The target is a response regulator receiver protein from Hyphomicrobiales: MVDDDEAVRESLKFALELEGLQVSLCRAGEELLVHPHLSVAKCLVIDFRMPEMDGIAVIQAVRSRGFALPAILITGHATAVLRQRADEVGAHALLQKPLAGTDLLDCIRQAIRLT

The starting design is an 85-residue helical minibinder: SSYLERALRLYARIMEHANKVIAIIAKHDPELAKEAHAELERVYARAEEIVKEGSEERLRRRFEELFRDMRRVFMDMVIKAINGQ

This is the structural model for those sequences.
Amino acid sequence: MVDDDEAVRESLKFALELEGLQVSLCRAGEELLVHPHLSVAKCLVIDFRMPEMDGIAVIQAVRSRGFALPAILITGHATAVLRQRADEVGAHALLQKPLAGTDLLDCIRQAIRLT
Amino acid sequence: SSYLERALRLYARIMEHANKVIAIIAKHDPELAKEAHAELERVYARAEEIVKEGSEERLRRRFEELFRDMRRVFMDMVIKAINGQ
């Protein structure tokens, strides 16, 4: 999970662990790329808008390092341009806020089944 | 009562961790933290009612329902936090 918001990171980790998932948190894409669990991760959840490195750039960097795991992008505004960029980098899903209560968990479980 | 001990330990760990997460939320979204705290109080009241259960089979069912509802409450909380970004 990559997000610069501490409340989102910690609450999502807690909620997903209650569902039986193991969760690693990253504050930014740079932290993800050096994270010791990246090589064993089954799914990435990435906020699109982050200060230094947006979610598309994070996926590109992950792919350039040879990782093909599913990546889920979350955005407040899903334009046609962003959807095309997400497709080009091979994102598994692009979720637009506001999310419904089970959208994220269902998407994560679907993505994990692919790996 | 071995089940009761394990369920209460799991419940206590979840509640302790939930309070830590709510404290983090309160720094950024005090109104969401108030809502989460109110849900935590309802969970506590339900756990007290369940402990009075006389049958181990009902006790197991009631705690399973409680844990399922806790998962739903906390997922709703995180979705609200994401939507508020």

The site centres on a target helix that runs from acidic D4 and D5, past S11 and the nonpolar L12, F14, A15 and L18, to E19. Beside it lies the target loop from K97 to G101. Binder helices 1 and 3 cover this surface.

All structures and outcomes here are computed predictions, untested by experiment. Each variant is made from and compared with the incumbent, the best design so far, initially the starting design. Mutations are always in the binder.

## Variant 1

R71→A removes a salt bridge to target E19 and packing against target L18, while Q85→E replaces a terminal glutamine that hydrogen-bonds to target D3 and K97. Predicted binding is greatly reduced, and no reliable pose emerges. Both mutations make the binder more negative, which may suit this acidic helix poorly.

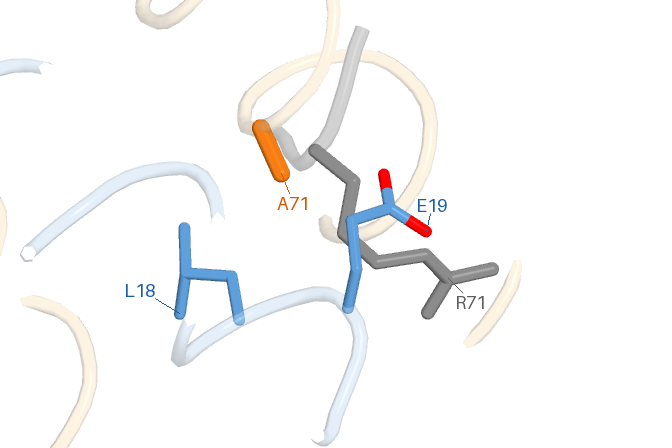
R71→A overlaid on the incumbent's pose near target L18 and E19, with the old side chain gray, the new one orange and target residues blue. The close-ups each come from a single predicted structure, whose polar contacts are dashed; the discussion ignores those that don't recur across predictions.

## Variant 2

I25→Y enlarges a residue that grazes target A7 and S11, and F74→V removes a ring lying against target F14 and L18. The variant scores far below the incumbent. Y25 meets target A7, and V74 touches target F14, A15 and L18, but binder I24 and M75 lose some contacts. Neighbouring packing may be disturbed.

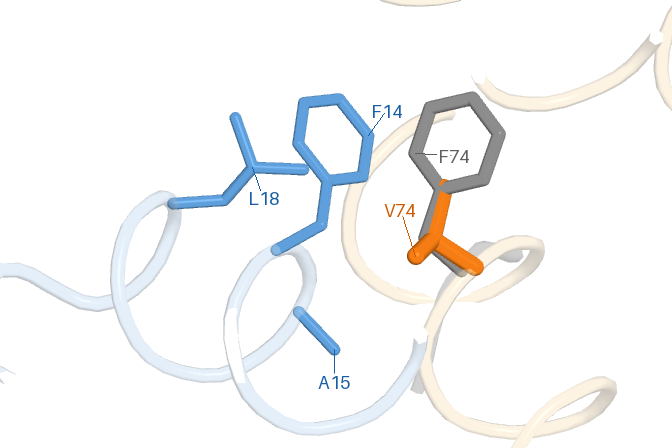
F74→V beside target F14, A15 and L18.

## Variant 3

H17→F changes a contact with target F14. N83→F replaces an asparagine that rests on target P98 and hydrogen-bonds to the backbone of target L99. The pair is predicted to bind far worse. Its placement is uncertain, but phenylalanine cannot supply that hydrogen bond, a plausible cost.

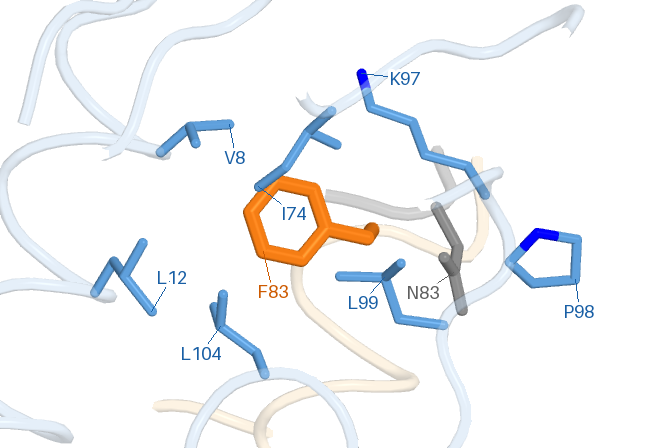
N83→F near target K97, P98 and L99.

## Variant 4

M77→W enlarges a residue at the edge of target S11. I82→D alters one that lies against target K97 and shares a backbone hydrogen bond with it. A much weaker binder is expected, with no dependable pose. Burying a carboxylate in place of isoleucine may be costly, as may the added bulk.

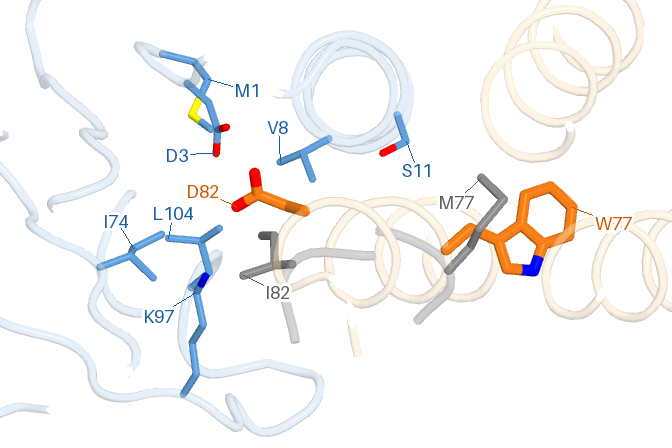
I82→D and M77→W on the incumbent's pose, near target V8, S11 and K97.

## Variant 5

A18→L adds bulk against target F14, and I82→K changes the residue beside target K97. This variant is far inferior by the score and cannot be placed reliably. Crowding and repulsion between lysines are both possible causes.

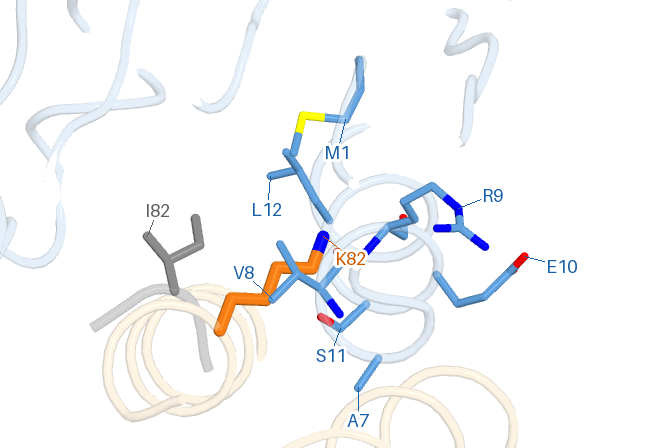
I82→K on the incumbent's pose, with target V8, S11 and L12.

## Variant 6

R71→Y replaces the salt-bridge partner of target E19, while A81→Q lengthens a residue just within reach of target V8 and S11. Predicted binding falls sharply, leaving the pose unresolved. Tyrosine lacks the positive charge, and glutamine may need more room than is available.

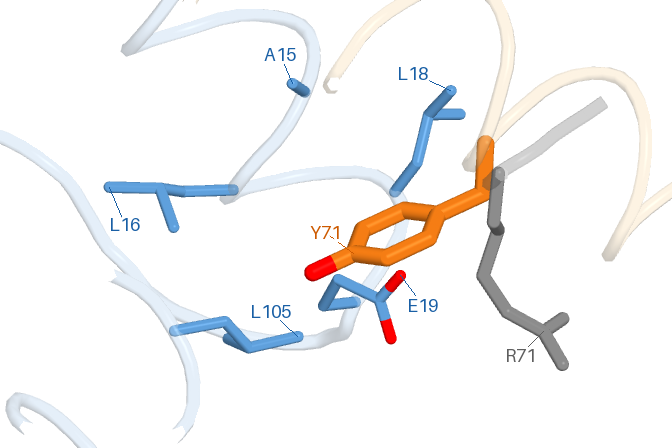
R71→Y on the incumbent's pose, near target A15, L18 and E19.

## Variant 7

V21→S makes a contact with target S11 and F14 polar. N83→R replaces the amide bonded to the backbone of target L99. The result scores far below the incumbent, without a trustworthy pose. Arginine may be too long to preserve the bond, and serine offers less nonpolar surface.

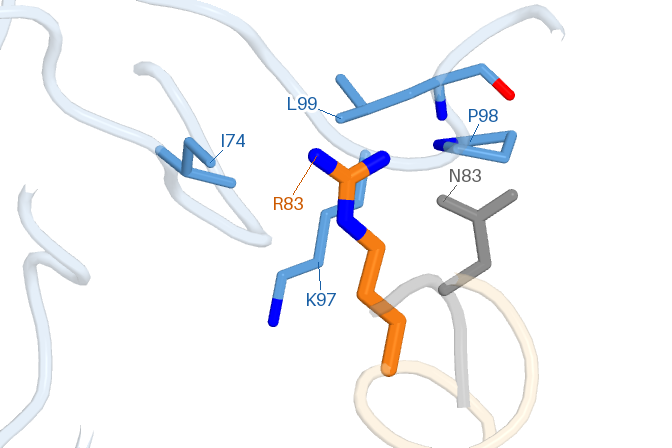
N83→R on the incumbent's pose, beside target K97, P98 and L99.

## Variant 8

N83→I and Q85→Y replace the amides that hydrogen-bond to target L99 and to target D3 and K97, respectively. The variant is predicted to bind worse. The binder shifts: I83 lies against target K97 and P98, while Y85 touches target D5 and hydrogen-bonds to target D4. These contacts apparently fail to repay the lost bonds.

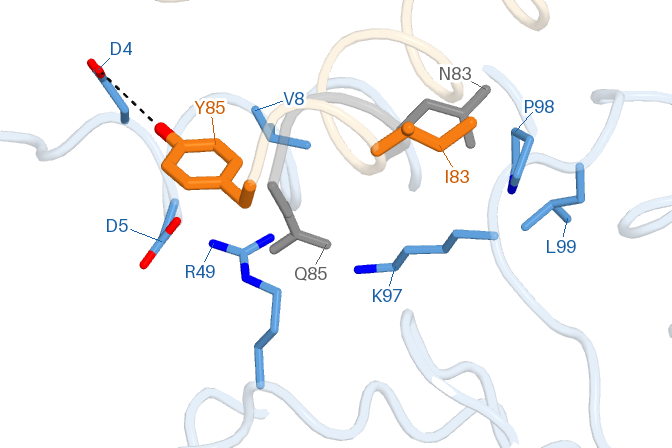
Q85→Y and N83→I with target D4, D5, K97, P98 and L99.

## Variant 9

V78→P changes a residue seated on target S11 and L12, and I79→T one seated on target L99 and G101. Binding is expected to be much weaker, and no clear arrangement emerges. Proline probably distorts helix 3, while threonine brings a hydroxyl into nonpolar packing.

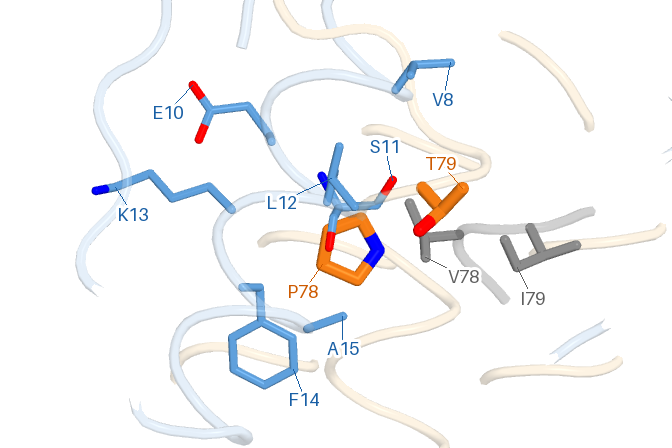
V78→P and I79→T on the incumbent's pose, with target V8, S11, L12 and A15.

## Variant 10

V78→L enlarges the contact with target S11 and L12, and N83→V removes the amide bonded to target L99. By the score, the pair is far inferior. Its pose is uncertain, so crowding by leucine and loss of the hydrogen bond remain possibilities only.

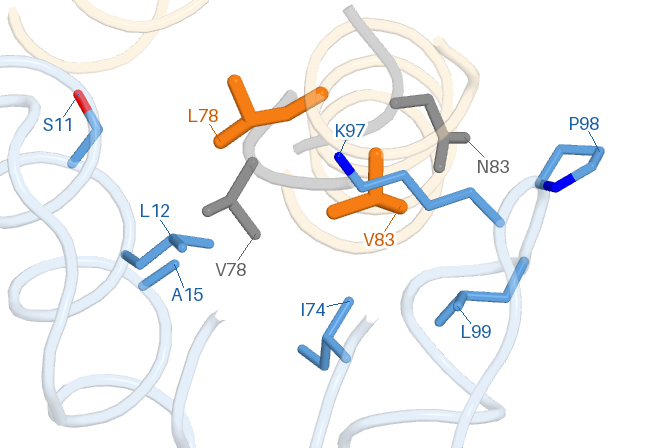
N83→V and V78→L near target S11, L12, P98 and L99.

## Variant 11

M77→R charges a position that brushes target S11, while I79→L reshapes the contact with target L99 and G101. Predicted binding is greatly reduced, with no credible docking. The loop may be sensitive to side-chain shape, or arginine may be poorly accommodated.

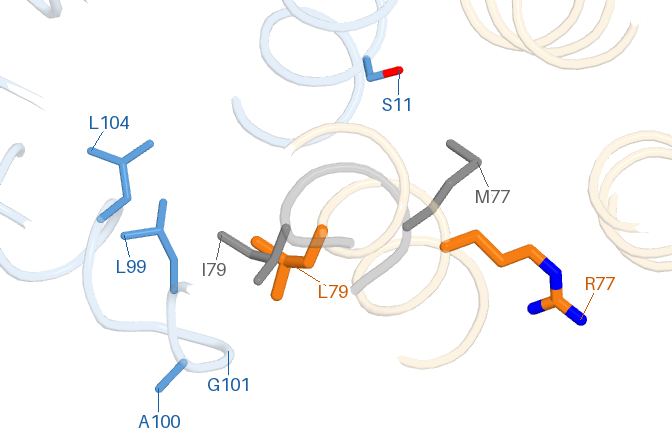
I79→L and M77→R with target S11, L99, G101 and L104.

## Variant 12

R71→Q neutralizes the partner of target E19, and N83→E makes the partner of target L99 acidic. The variant is predicted to bind far worse and has no well-defined pose. Polar links at both ends of the helix 3 contact are probably weakened together.

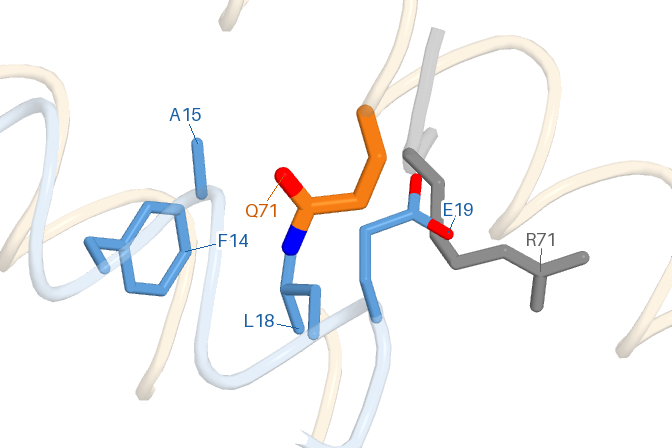
R71→Q on the incumbent's pose, near target L18 and E19.

## Variant 13

H17→L replaces a ring resting on target F14, and I25→Y enlarges a marginal neighbour of target A7 and S11. This design scores far below the incumbent. L17 still meets target F14, Y25 stays marginal, and target L18 trades binder I14 for binder M70. These modest changes do not explain so large a loss.

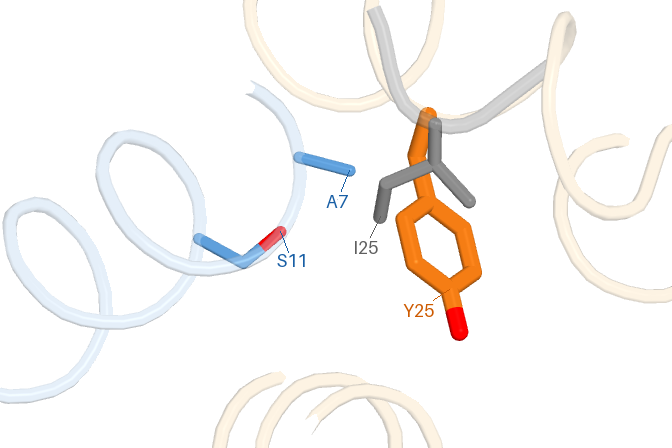
I25→Y beside target A7 and S11.

## Variant 14

I14→M alters a contact with target L18, while I25→W places a large ring near target A7 and S11. A far weaker binder is expected. M14 reaches target F14 and L18, but W25 makes little contact, and binder A18 and V21 leave target F14. All three variants with an aromatic at 25 fare badly, suggesting a poor fit, although none isolates it.

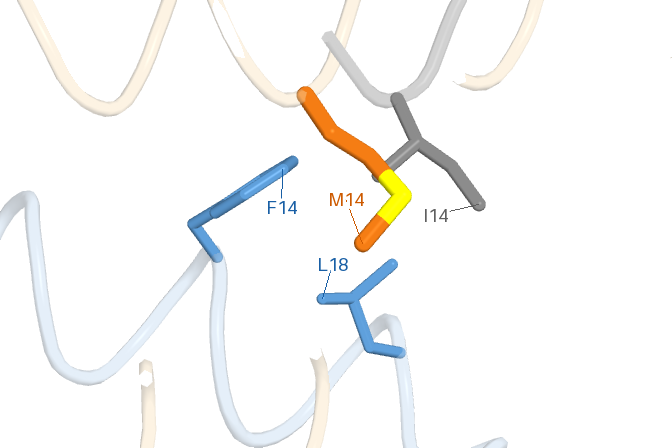
I14→M beside target F14 and L18.

## Variant 15

V78→Q puts an amide against target S11 and L12, and Q85→N shortens the side chain bonded to target D3 and K97. Predicted binding drops steeply. Q78 keeps the same neighbours, while N85 loses the hydrogen bonds and only skims the target. Polar burial and shorter reach may both contribute.

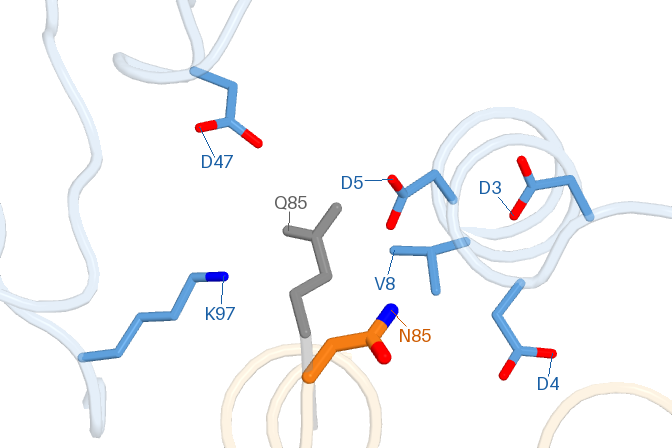
Q85→N near target D3, D5, V8 and K97.

## Variant 16

I50→A trims a helix 2 residue with no lasting target contact, and R71→K changes the cation beside target L18 and E19. Predicted binding is essentially unchanged, and the starting design remains the incumbent. K71 touches target L18 without the salt bridge, and helix 1 contacts rearrange. Positive charge here may matter more than the bridge itself.

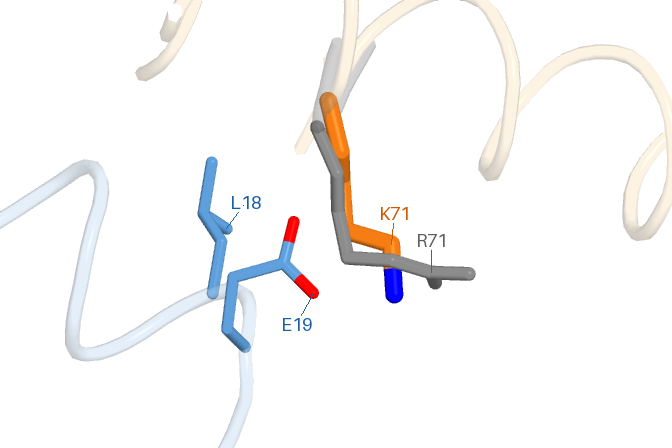
R71→K beside target L18 and E19.

## Variant 17

I24→A shrinks a residue lying against target E6 and E10. Q85→R replaces the glutamine bonded to target D3 and K97. The variant is predicted to bind far better and becomes the incumbent, carrying both mutations forward.

A24 only grazes target V8. R85 forms a salt bridge with target D5 and backbone hydrogen bonds with target R49 and K97, despite the like charge of nearby target R9. Binder R13 and I14 take over from A18 and V21 on target F14, and binder H17 hydrogen-bonds to target S11. Alanine may let helix 1 settle more comfortably, but similar rearrangements occur in variants 8 and 16, so the shift alone cannot explain the gain.

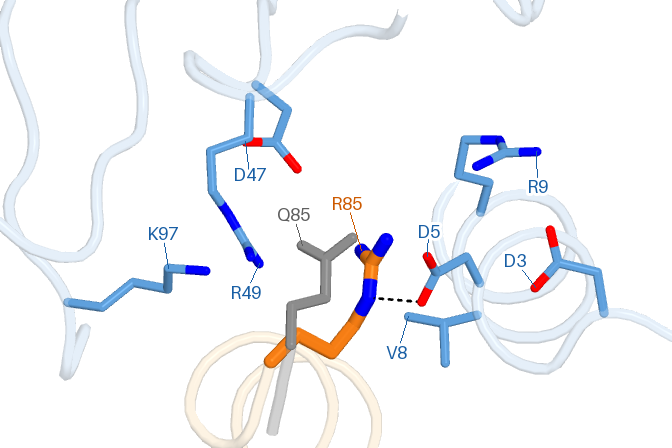
Q85→R among target D5, R9, R49 and K97.

## Variant 18

L40→F changes a helix 2 residue that makes no persistent target contact, and D76→E lengthens one at the fringe of target G101. The variant scores about level with the incumbent, and neither mutation is kept. Contacts at both positions stay as they were, probably because both lie outside the main interface.

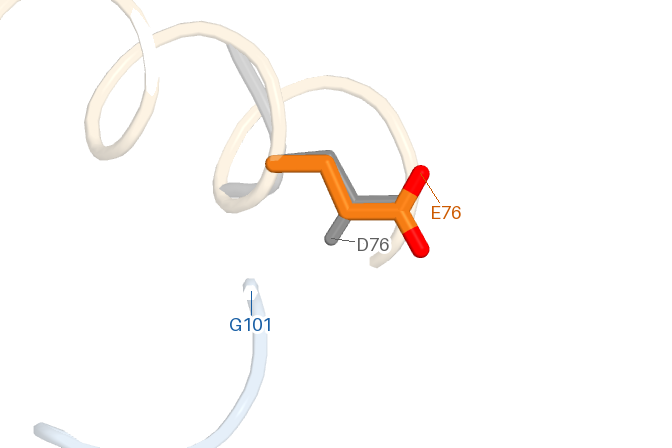
D76→E near target G101.

## Variant 19

F74→L replaces a ring that now touches target S11, F14 and A15. R85→Q gives up the salt bridge to target D5 and restores glutamine. Predicted binding is improved, and this variant becomes the incumbent. L74 lies against target F14 and A15, and Q85 hydrogen-bonds to target D5. Leucine may fit the rearranged interface better, though its effect is not isolated. Arginine at 85 appears dispensable in this setting.

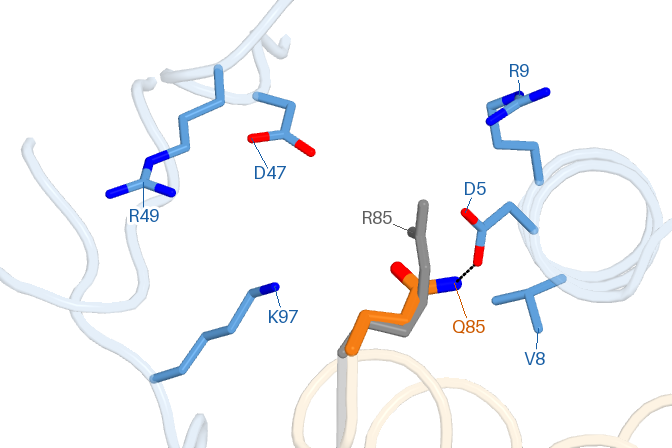
R85→Q with target D5, R9, R49 and K97.

## What the target favors

The best design overall is variant 19: SSYLERALRLYARIMEHANKVIAAIAKHDPELAKEAHAELERVYARAEEIVKEGSEERLRRRFEELFRDMRRVLMDMVIKAINGQ

It differs from the start only by I24→A and F74→L, is predicted to bind far better, and has a confidently modelled interface.

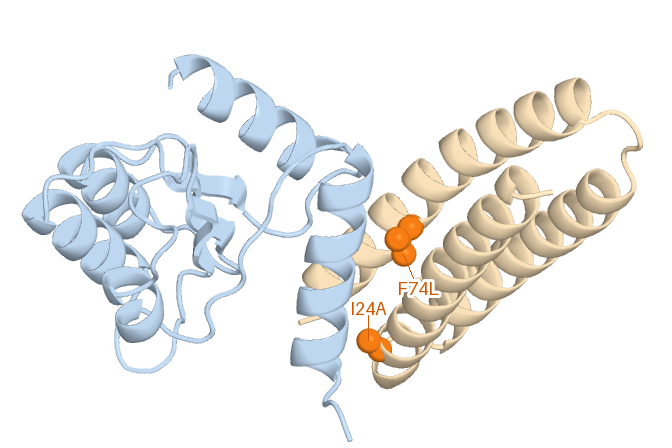
The final complex, with the target pale blue, the binder pale orange and side chains that differ from the start as orange spheres.

The predictions favor a closely fitted nonpolar face on helix 3. Binder L74, M75, V78 and A81 follow the target helix from V8 to L16, while binder I79 meets target L99, G101 and L104, and binder I82 meets target L12. Polar links flank this face. At one end, a positive residue at binder position 71 faces target E19. At the other, binder I82 makes a backbone hydrogen bond with target K97, binder N83 bonds to the backbone of target L99, and glutamine or arginine at 85 reaches target D5.

On helix 1, the favored arrangement has binder R13, I14 and H17 around target F14, with the histidine bonded to target S11. A small residue at 24 sits against target D4, which pairs with binder K27.

Because mutations come in pairs, the cautions are provisional. The predictions disfavor designs that replace N83, neutralize position 71, charge position 82, put an aromatic at 25, or alter the branched side chains at 78 and 79.